# Nanobody substitutions against the tRNA-binding domain of Helicobacter pylori phenylalanine–tRNA ligase

The nanobody covers a surface of loops, strand segments and a little helix on the tRNA-binding domain of the Helicobacter pylori phenylalanine–tRNA ligase beta subunit. Basic and acidic side chains share this surface with nonpolar ones.

Target sequence: CIAPKNVVVGKILEKAPHKNAEKLSVCQVDVGKEVLQIVCGAKNVAPNQFVPVALNGALIGSTTIAKTELRGVESHGMICSSIELGFPKINDGILELDESVGELVLGKELN

Starting nanobody: EVQLLESGGGLVQPGGSLRLSCAASGFTFSNYDMSWVRQAPGKGPEWVSGIDDKSGKTYYADSVQGRFTISRDNSKNTLYLQMNSLRAEDTAVYYCARESERDIRRLLSPFSRASRGQGTLVTVSS

Structure prediction before any mutation:
């Protein structure tokens, strides 16, 4: 399987409730070179997870990921599910990575 | 086919009021969180207000808090934005947007094409 370009390993450092939505979380995600604020609606996000992060510029399906505001809070990328990456469904929500994809090096592309 | 049609825009003086409407069709309106988003000329989209489908709770950007009121009428499949005390910086095209779990996790593109209408222009000018 081939993940899209500009999808990298990230680590969720913090998760906070979104001030303008009941269904969203504001996550701080370490992608090696920097920590990105990413708004996420998945229920299974938690601190210390390794996750696929689509950086700004990544093409996920027909959508190019870009910096945006989600209910008034900036988001700098997207935490992906397995289906969004073109894989079979593995988790309900975002995909949690483990060593089955190789060594988890922050910022390294999944391919 | 999801369709969202905004209306109610126009030219208004500063301090004036307008009420925007958004007619929804092609989906079960009452099952979706909804938002208003605006885009001023030459600028990117700005989230204005949101209303949740289950709790009915409303949320506002700081720039409009206390001046704008979002509401919905599920029997008419219609979303509303009451805009009071309008200012020149409120000049923009206003879009009604359907939210979903997928659209919430994806940034601008799903909201900009499949999940919003063509917009209604509000111009605040003396």
């Amino acid at each position: 399987c081939i993940a899209p370009k500009n999808v990298v390993v990230g680590k969720i450092l913090e998760k906070a409730p979104h001030k303008n939505a009941e269904k969203l979380s504001v996550c701080q995600v370490d992608v090696g070179k920097e920590v990105l604020q990413i708004v996420c609606g998945a229920k299974n996000v938690a601190p210390n997870q390794f996750v696929p992060v689509a950086l700004n510029g990544a093409l996920i399906g027909s959508t190019t990921i870009a910096k945006t505001e989600l209910r008034g809070v900036e988001s700098h990328g997207m935490i992906c599910s397995s289906i969004e990456l073109g894989f079979p469904k593995i988790n309900d929500g975002i995909l949690e990575l483990d060593e089955s994809v190789g060594e988890l090096v922050l910022g390294k592309e999944l391919n | 086919e999801v369709q969202l049609l905004e209306s109610g825009g126009g030219l208004v003086q500063p301090g004036g009021s307008l009420r925007l409407s958004c007619a929804a069709s092609g989906f079960t309106f009452s099952n979706y969180d909804m938002s208003w988003v605006r885009q001023a000329p030459g600028k990117g989209p700005e989230w204005v207000s949101g209303i949740d489908d289950k709790s009915g709770k409303t949320y506002y950007a700081d720039s409009v808090q206390g001046r704008f009121t979002i509401s919905r009428d599920n029997s008419k499949n219609t979303l509303y934005l009451q805009m009071n005390s309008l200012r020149a910086e409120d000049t923009a095209v206003y879009y009604c947007a359907r939210e979903s779990e997928r659209d919430i996790r994806r940034l601008l593109s799903p909201f900009s094409r499949a999940s919003r209408g063509q917009g209604t222009l509000v111009t605040v000018s003396s």

Numbering runs sequentially along each chain and follows no antibody scheme. All structures and binding outcomes here are computational predictions, not measurements.

At the start, binder Asp33 and Asp53 form salt bridges with target Lys23, while binder Asp52 and Glu99 pair with target Arg71. CDR3 also reaches target Gly41, Met78 and Glu84. Each mutant is made from, and compared with, the current lead, initially the starting nanobody.

## D33W, Y59T and L108A

This mutant ranks worse. In CDR1, Trp33 trades the salt bridge to target Lys23 for packing against that residue and its neighbors. The pose shifts, and binder Asp53 loses its bridge too. In CDR2, Thr59 keeps target Asn20 but not Ala21, while CDR3 position 108 stays peripheral. Lost charge pairing may contribute, but no substitution is isolated.

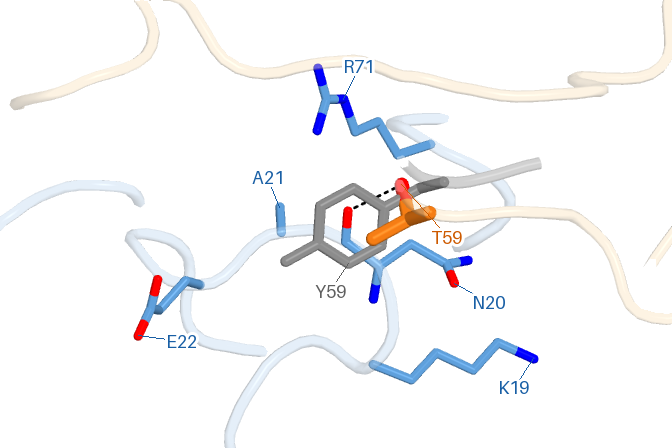
Y59T beside target Asn20 and Ala21, with the old side chain gray, the new one orange and target residues blue. The close-ups each come from a single predicted structure, whose polar contacts are dashed; the text goes by what most predictions agree on, which may be fewer bonds.

## Y59Q

Y59Q leaves the ranking essentially unchanged. Binder Tyr59 lies against target Asn20 and Ala21, whereas glutamine reaches only Asn20. The aromatic ring appears dispensable here.

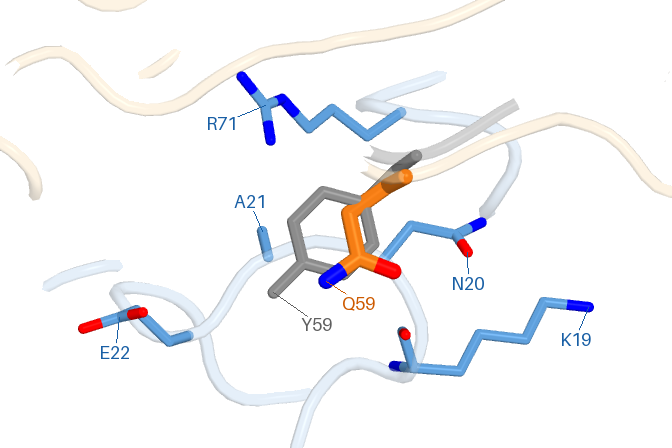
Y59Q with target Lys19 through Glu22 and Arg71.

## Y59L

With Y59L, the nanobody ranks far worse. It can no longer be placed reliably, so the new contacts are unknown. Since glutamine is tolerated, a branched, wholly nonpolar side chain may be a poor neighbor for target Asn20.

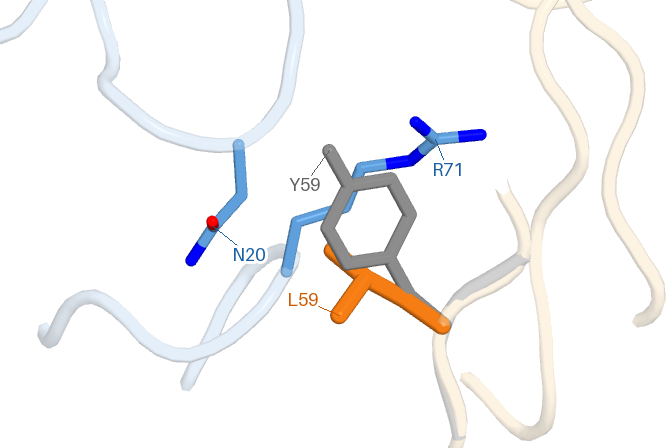
Y59L near target Asn20 and Arg71, with the old binder superimposed on the new pose.

## R105W

R105W in CDR3 is computed to be neutral. Tryptophan gives up the salt bridge to target Glu84, keeps Gly41 and Ala42, and rests against Ser81 and Glu84. Binder Arg106 takes over the bridge, which may offset the loss.

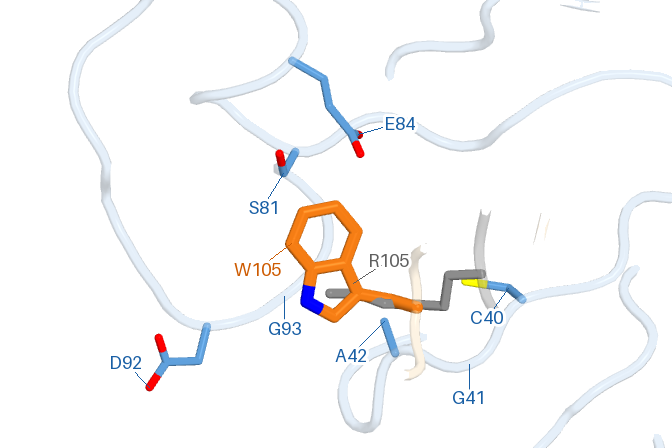
R105W among target Gly41, Ala42, Ser81 and Glu84, with the old binder overlaid on the new pose.

## D53S, Y59N and F111M

Together these rank level with the current lead. Binder Ser53 loses the bridge to target Lys23, Asn59 retains only target Asn20, and Met111 grazes target Thr64. In the shifted pose, binder Glu101 gains contacts with target Cys40 and Gly41, possibly compensating.

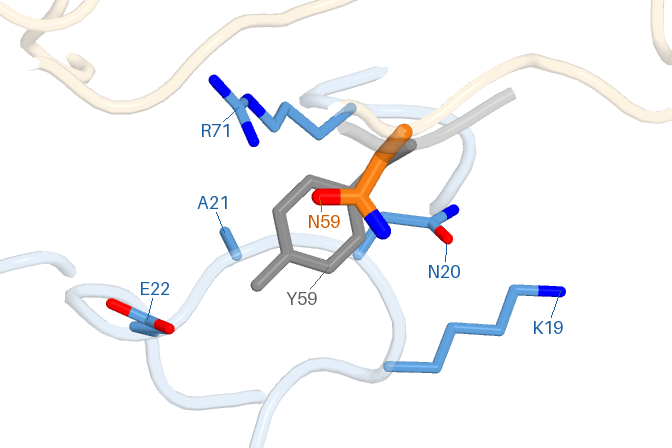
Y59N facing target Asn20, Ala21 and Glu22.

## D52N, R106Y and P110L

The ranking hardly moves for this combination. Binder Asn52 hydrogen-bonds to target Glu22 and Arg71, replacing both a like-charge encounter and a salt bridge. Tyr106 leaves target Thr63 to bond with the target backbone from Ile79 to Ser81, and Leu110 meets target Leu70. The pose shifts and binder Asp53 loses its bridge, so gains and losses may cancel.

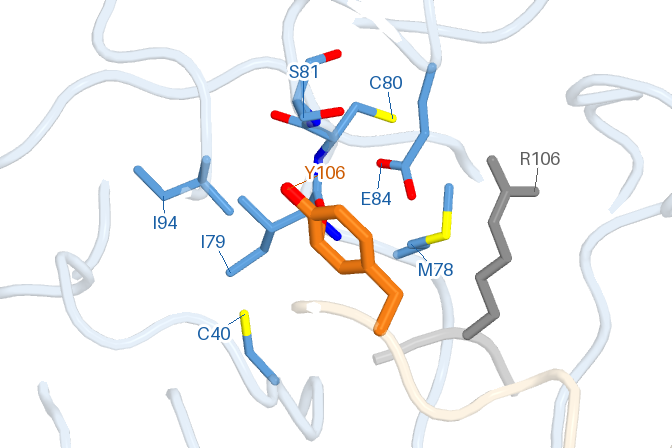
R106Y beside target Met78 through Ser81, with the old binder laid over the new pose.

## D52W, Y59L and I104K

This set is computed to be strongly unfavorable, and no dependable pose emerges. It removes the binder Asp52 bridge to target Arg71 and puts a charge where Ile104 touches target Gly41. Y59L is very damaging alone, so the other two cannot be judged.

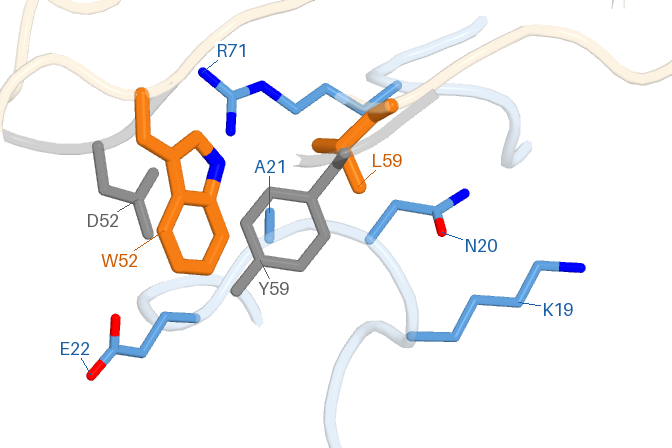
Y59L and D52W with target Asn20, Glu22 and Arg71.

## G50E

G50E ranks worse. Binder Gly50 in CDR2 only brushes target Arg71, and although glutamate offers a complementary charge, the mutant's placement is uncertain. There may be too little room for a long side chain.

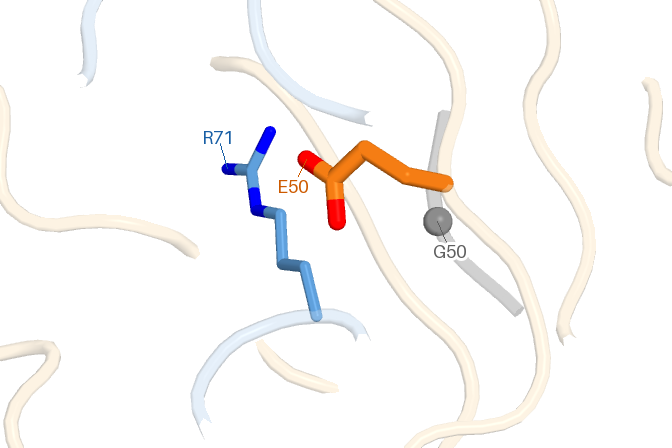
G50E next to target Arg71.

## R106L, L107G and L108R

This CDR3 mutant ranks better and becomes the current lead. Binder position 106 loses its hydrogen bond to target Thr63 and most of its contact with Met78. Position 107 gives up packing against target Leu70, which binder Arg108 only skims. These sparser contacts do not explain the gain.

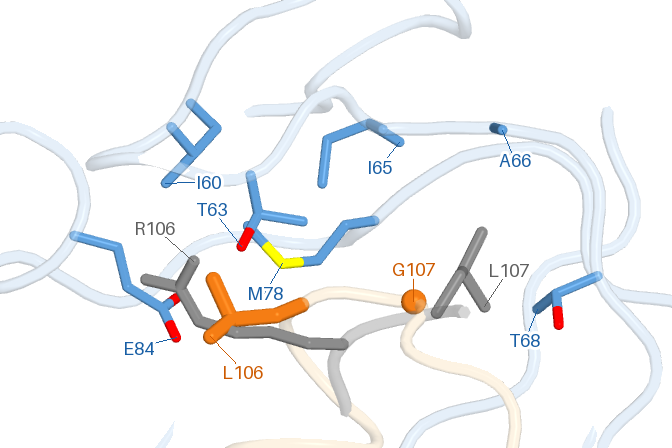
R106L and L107G near target Thr63, Thr68, Met78 and Glu84.

## S109M, R113P and A114D

These substitutions make no appreciable difference to the ranking. Binder Ser109 lightly touches target Thr68, whereas methionine settles against Glu69. Binder positions 113 and 114 have no lasting target contact before or after.

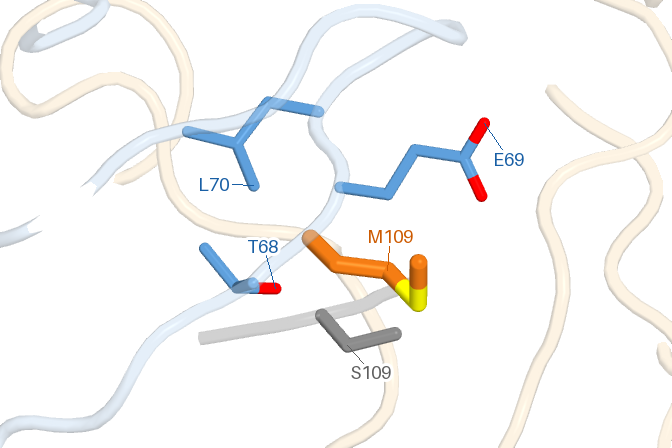
S109M alongside target Thr68, Glu69 and Leu70.

## S35D

S35D is computed to be neutral, although it turns a glancing CDR1 contact with target Arg71 into a salt bridge. That arginine already has acidic partners, so another may scarcely repay the cost of shedding water.

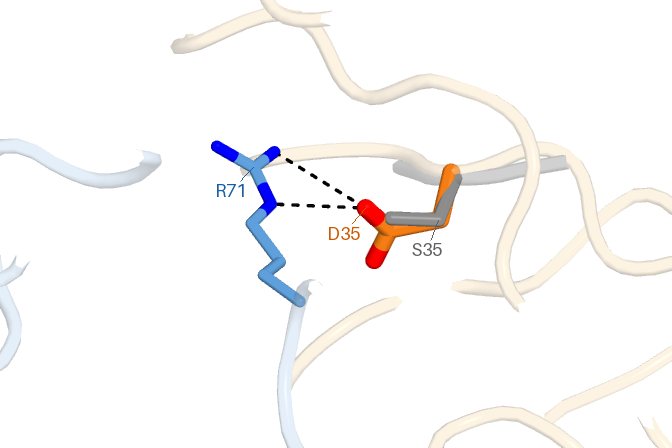
S35D and target Arg71.

## D33G

D33G ranks about the same as the current lead. Target Lys23 loses its bridges to binder Asp33 and Asp53, and binder Lys54 comes close to it. Those bridges therefore seem dispensable in this background, which cautions against blaming their loss alone for the earlier D33W combination's result.

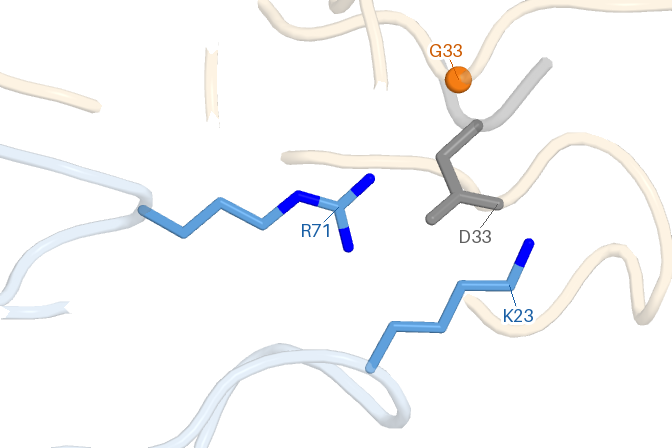
D33G with target Lys23 and Arg71.

## Y59N

On its own, Y59N has little effect on rank. Like glutamine, asparagine keeps target Asn20 and lets go of Ala21, again suggesting that a polar amide can stand in for the tyrosine.

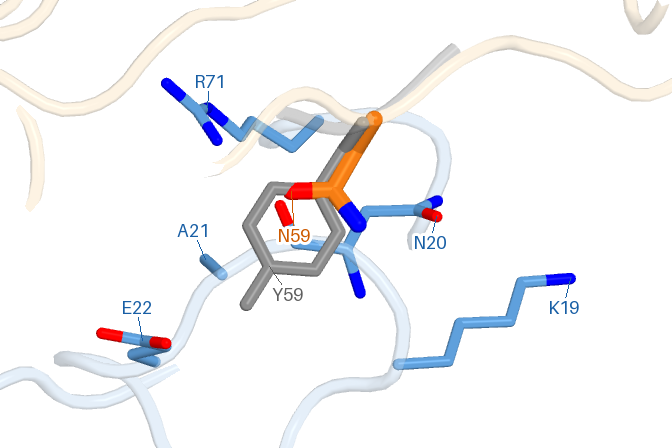
Y59N by target Lys19 through Glu22 and Arg71.

## L106D

The ranking holds steady with L106D. Marginal contacts with target Met78 and Glu84 give way to a backbone hydrogen bond with target Ser81. Binder position 106 apparently need not be hydrophobic.

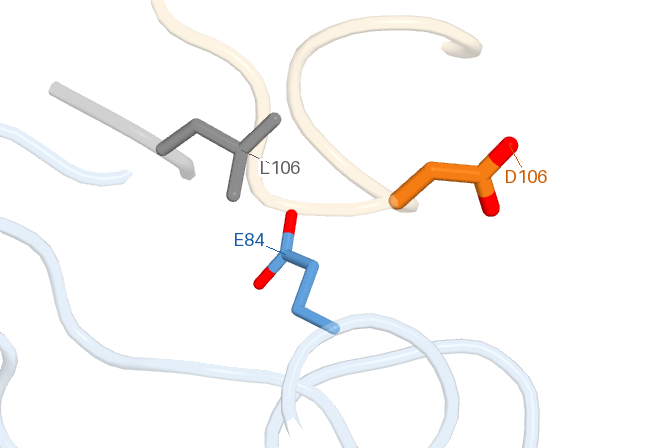
L106D near target Glu84, with the old binder aligned to the new pose.

## F29L, S109M and R113P

This combination is computed to be favorable, and all three substitutions carry forward. Binder Met109 now makes a backbone-to-backbone hydrogen bond with target Glu69, and the backbone of binder Gly107 bonds to target Thr68. Leu29 and Pro113 make no persistent target contact. Closer pairing with this target strand may help, but S109M and R113P are neutral alongside A114D. The difference could come from adding F29L or from keeping Ala114.

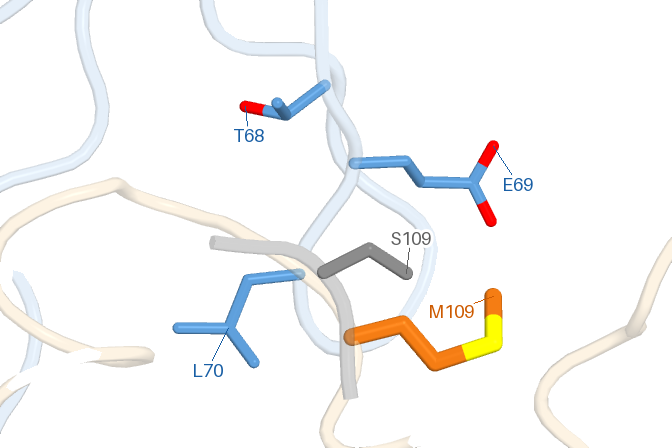
S109M against target Thr68 through Leu70.

## G50W, D52M and Y59F

These CDR2 substitutions rank far worse, leaving no trustworthy pose. They add bulk at binder position 50, remove the Asp52 bridge to target Arg71, and strip the hydroxyl from Tyr59, which in the current lead bonds to the backbone of target Glu22. Any of these could contribute.

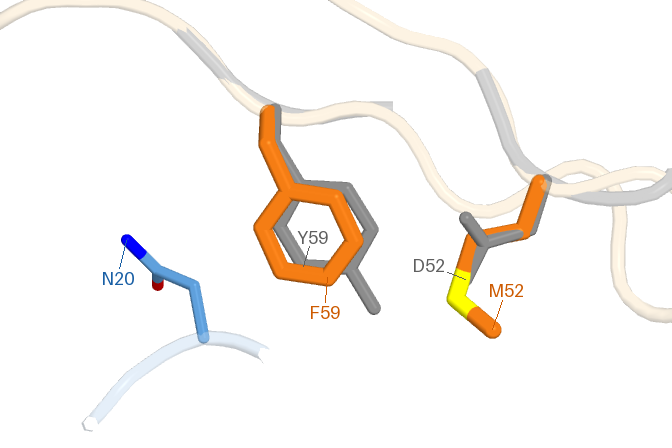
Y59F and D52M near target Asn20, with the old binder placed on the new pose.

## R105L

R105L ranks better and is kept. Binder Arg105 bonds to the backbone of target Ile79 and pairs with Glu84. Leucine instead nestles against target Ala42 and Gly93, with a backbone-to-backbone hydrogen bond to Gly41. An aliphatic side chain plausibly suits these small residues, while binder Arg102 supplies a charge partner for target Glu84. Tryptophan, neutral here in the starting nanobody, suggests that hydrophobicity alone may not suffice.

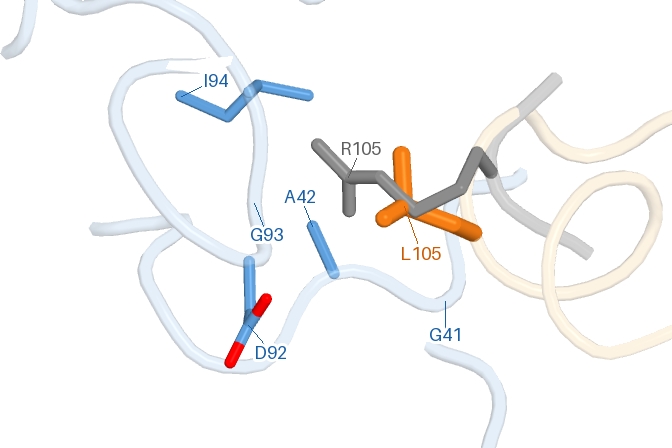
R105L among target Gly41, Ala42 and Gly93, with the old binder superimposed on the new pose.

## The resulting nanobody

The best design carries F29L, R105L, R106L, L107G, L108R, S109M and R113P. It ranks far better than the start, and its interface is predicted with confidence.

Final sequence: EVQLLESGGGLVQPGGSLRLSCAASGFTLSNYDMSWVRQAPGKGPEWVSGIDDKSGKTYYADSVQGRFTISRDNSKNTLYLQMNSLRAEDTAVYYCARESERDILLGRMPFSPASRGQGTLVTVSS

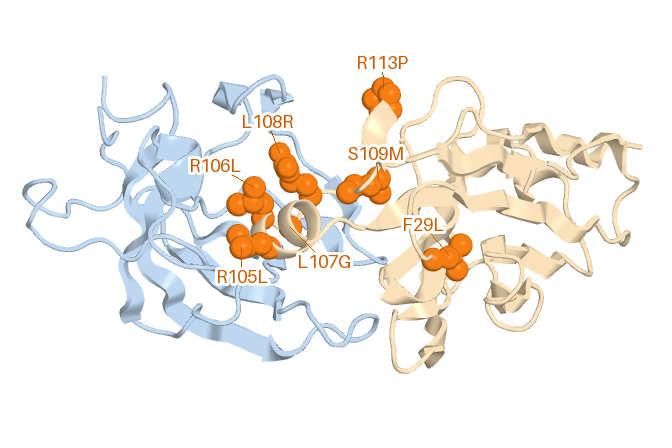
The whole final complex, with the target pale blue, the binder pale orange and substituted side chains as orange spheres.

## What the target asks of a binder

The predictions favor a charged, polar face combined with a CDR3 that offers nonpolar packing and backbone hydrogen bonds. Binder Asp52 and Glu99 pair with target Arg71, and framework Trp47 lies against it. Binder Asp33 and Asp53 pair with target Lys23, though those bridges appear expendable. At binder position 59, tyrosine or an amide suits target Asn20.

In CDR3, the clearest single preference is leucine at 105, beside target Ala42 and Gly93. The backbones of binder Ile104 and Leu105 bond to target Gly41, and Arg102 pairs with target Glu84. The other retained substitutions are supported only as groups.

The predictions disfavor leucine at binder position 59 and glutamate at 50, where keeping glycine looks safest. Large nonpolar residues at 52 are suspect, though seen only in combinations. Extra salt bridges or packing contacts do not by themselves ensure better predicted binding.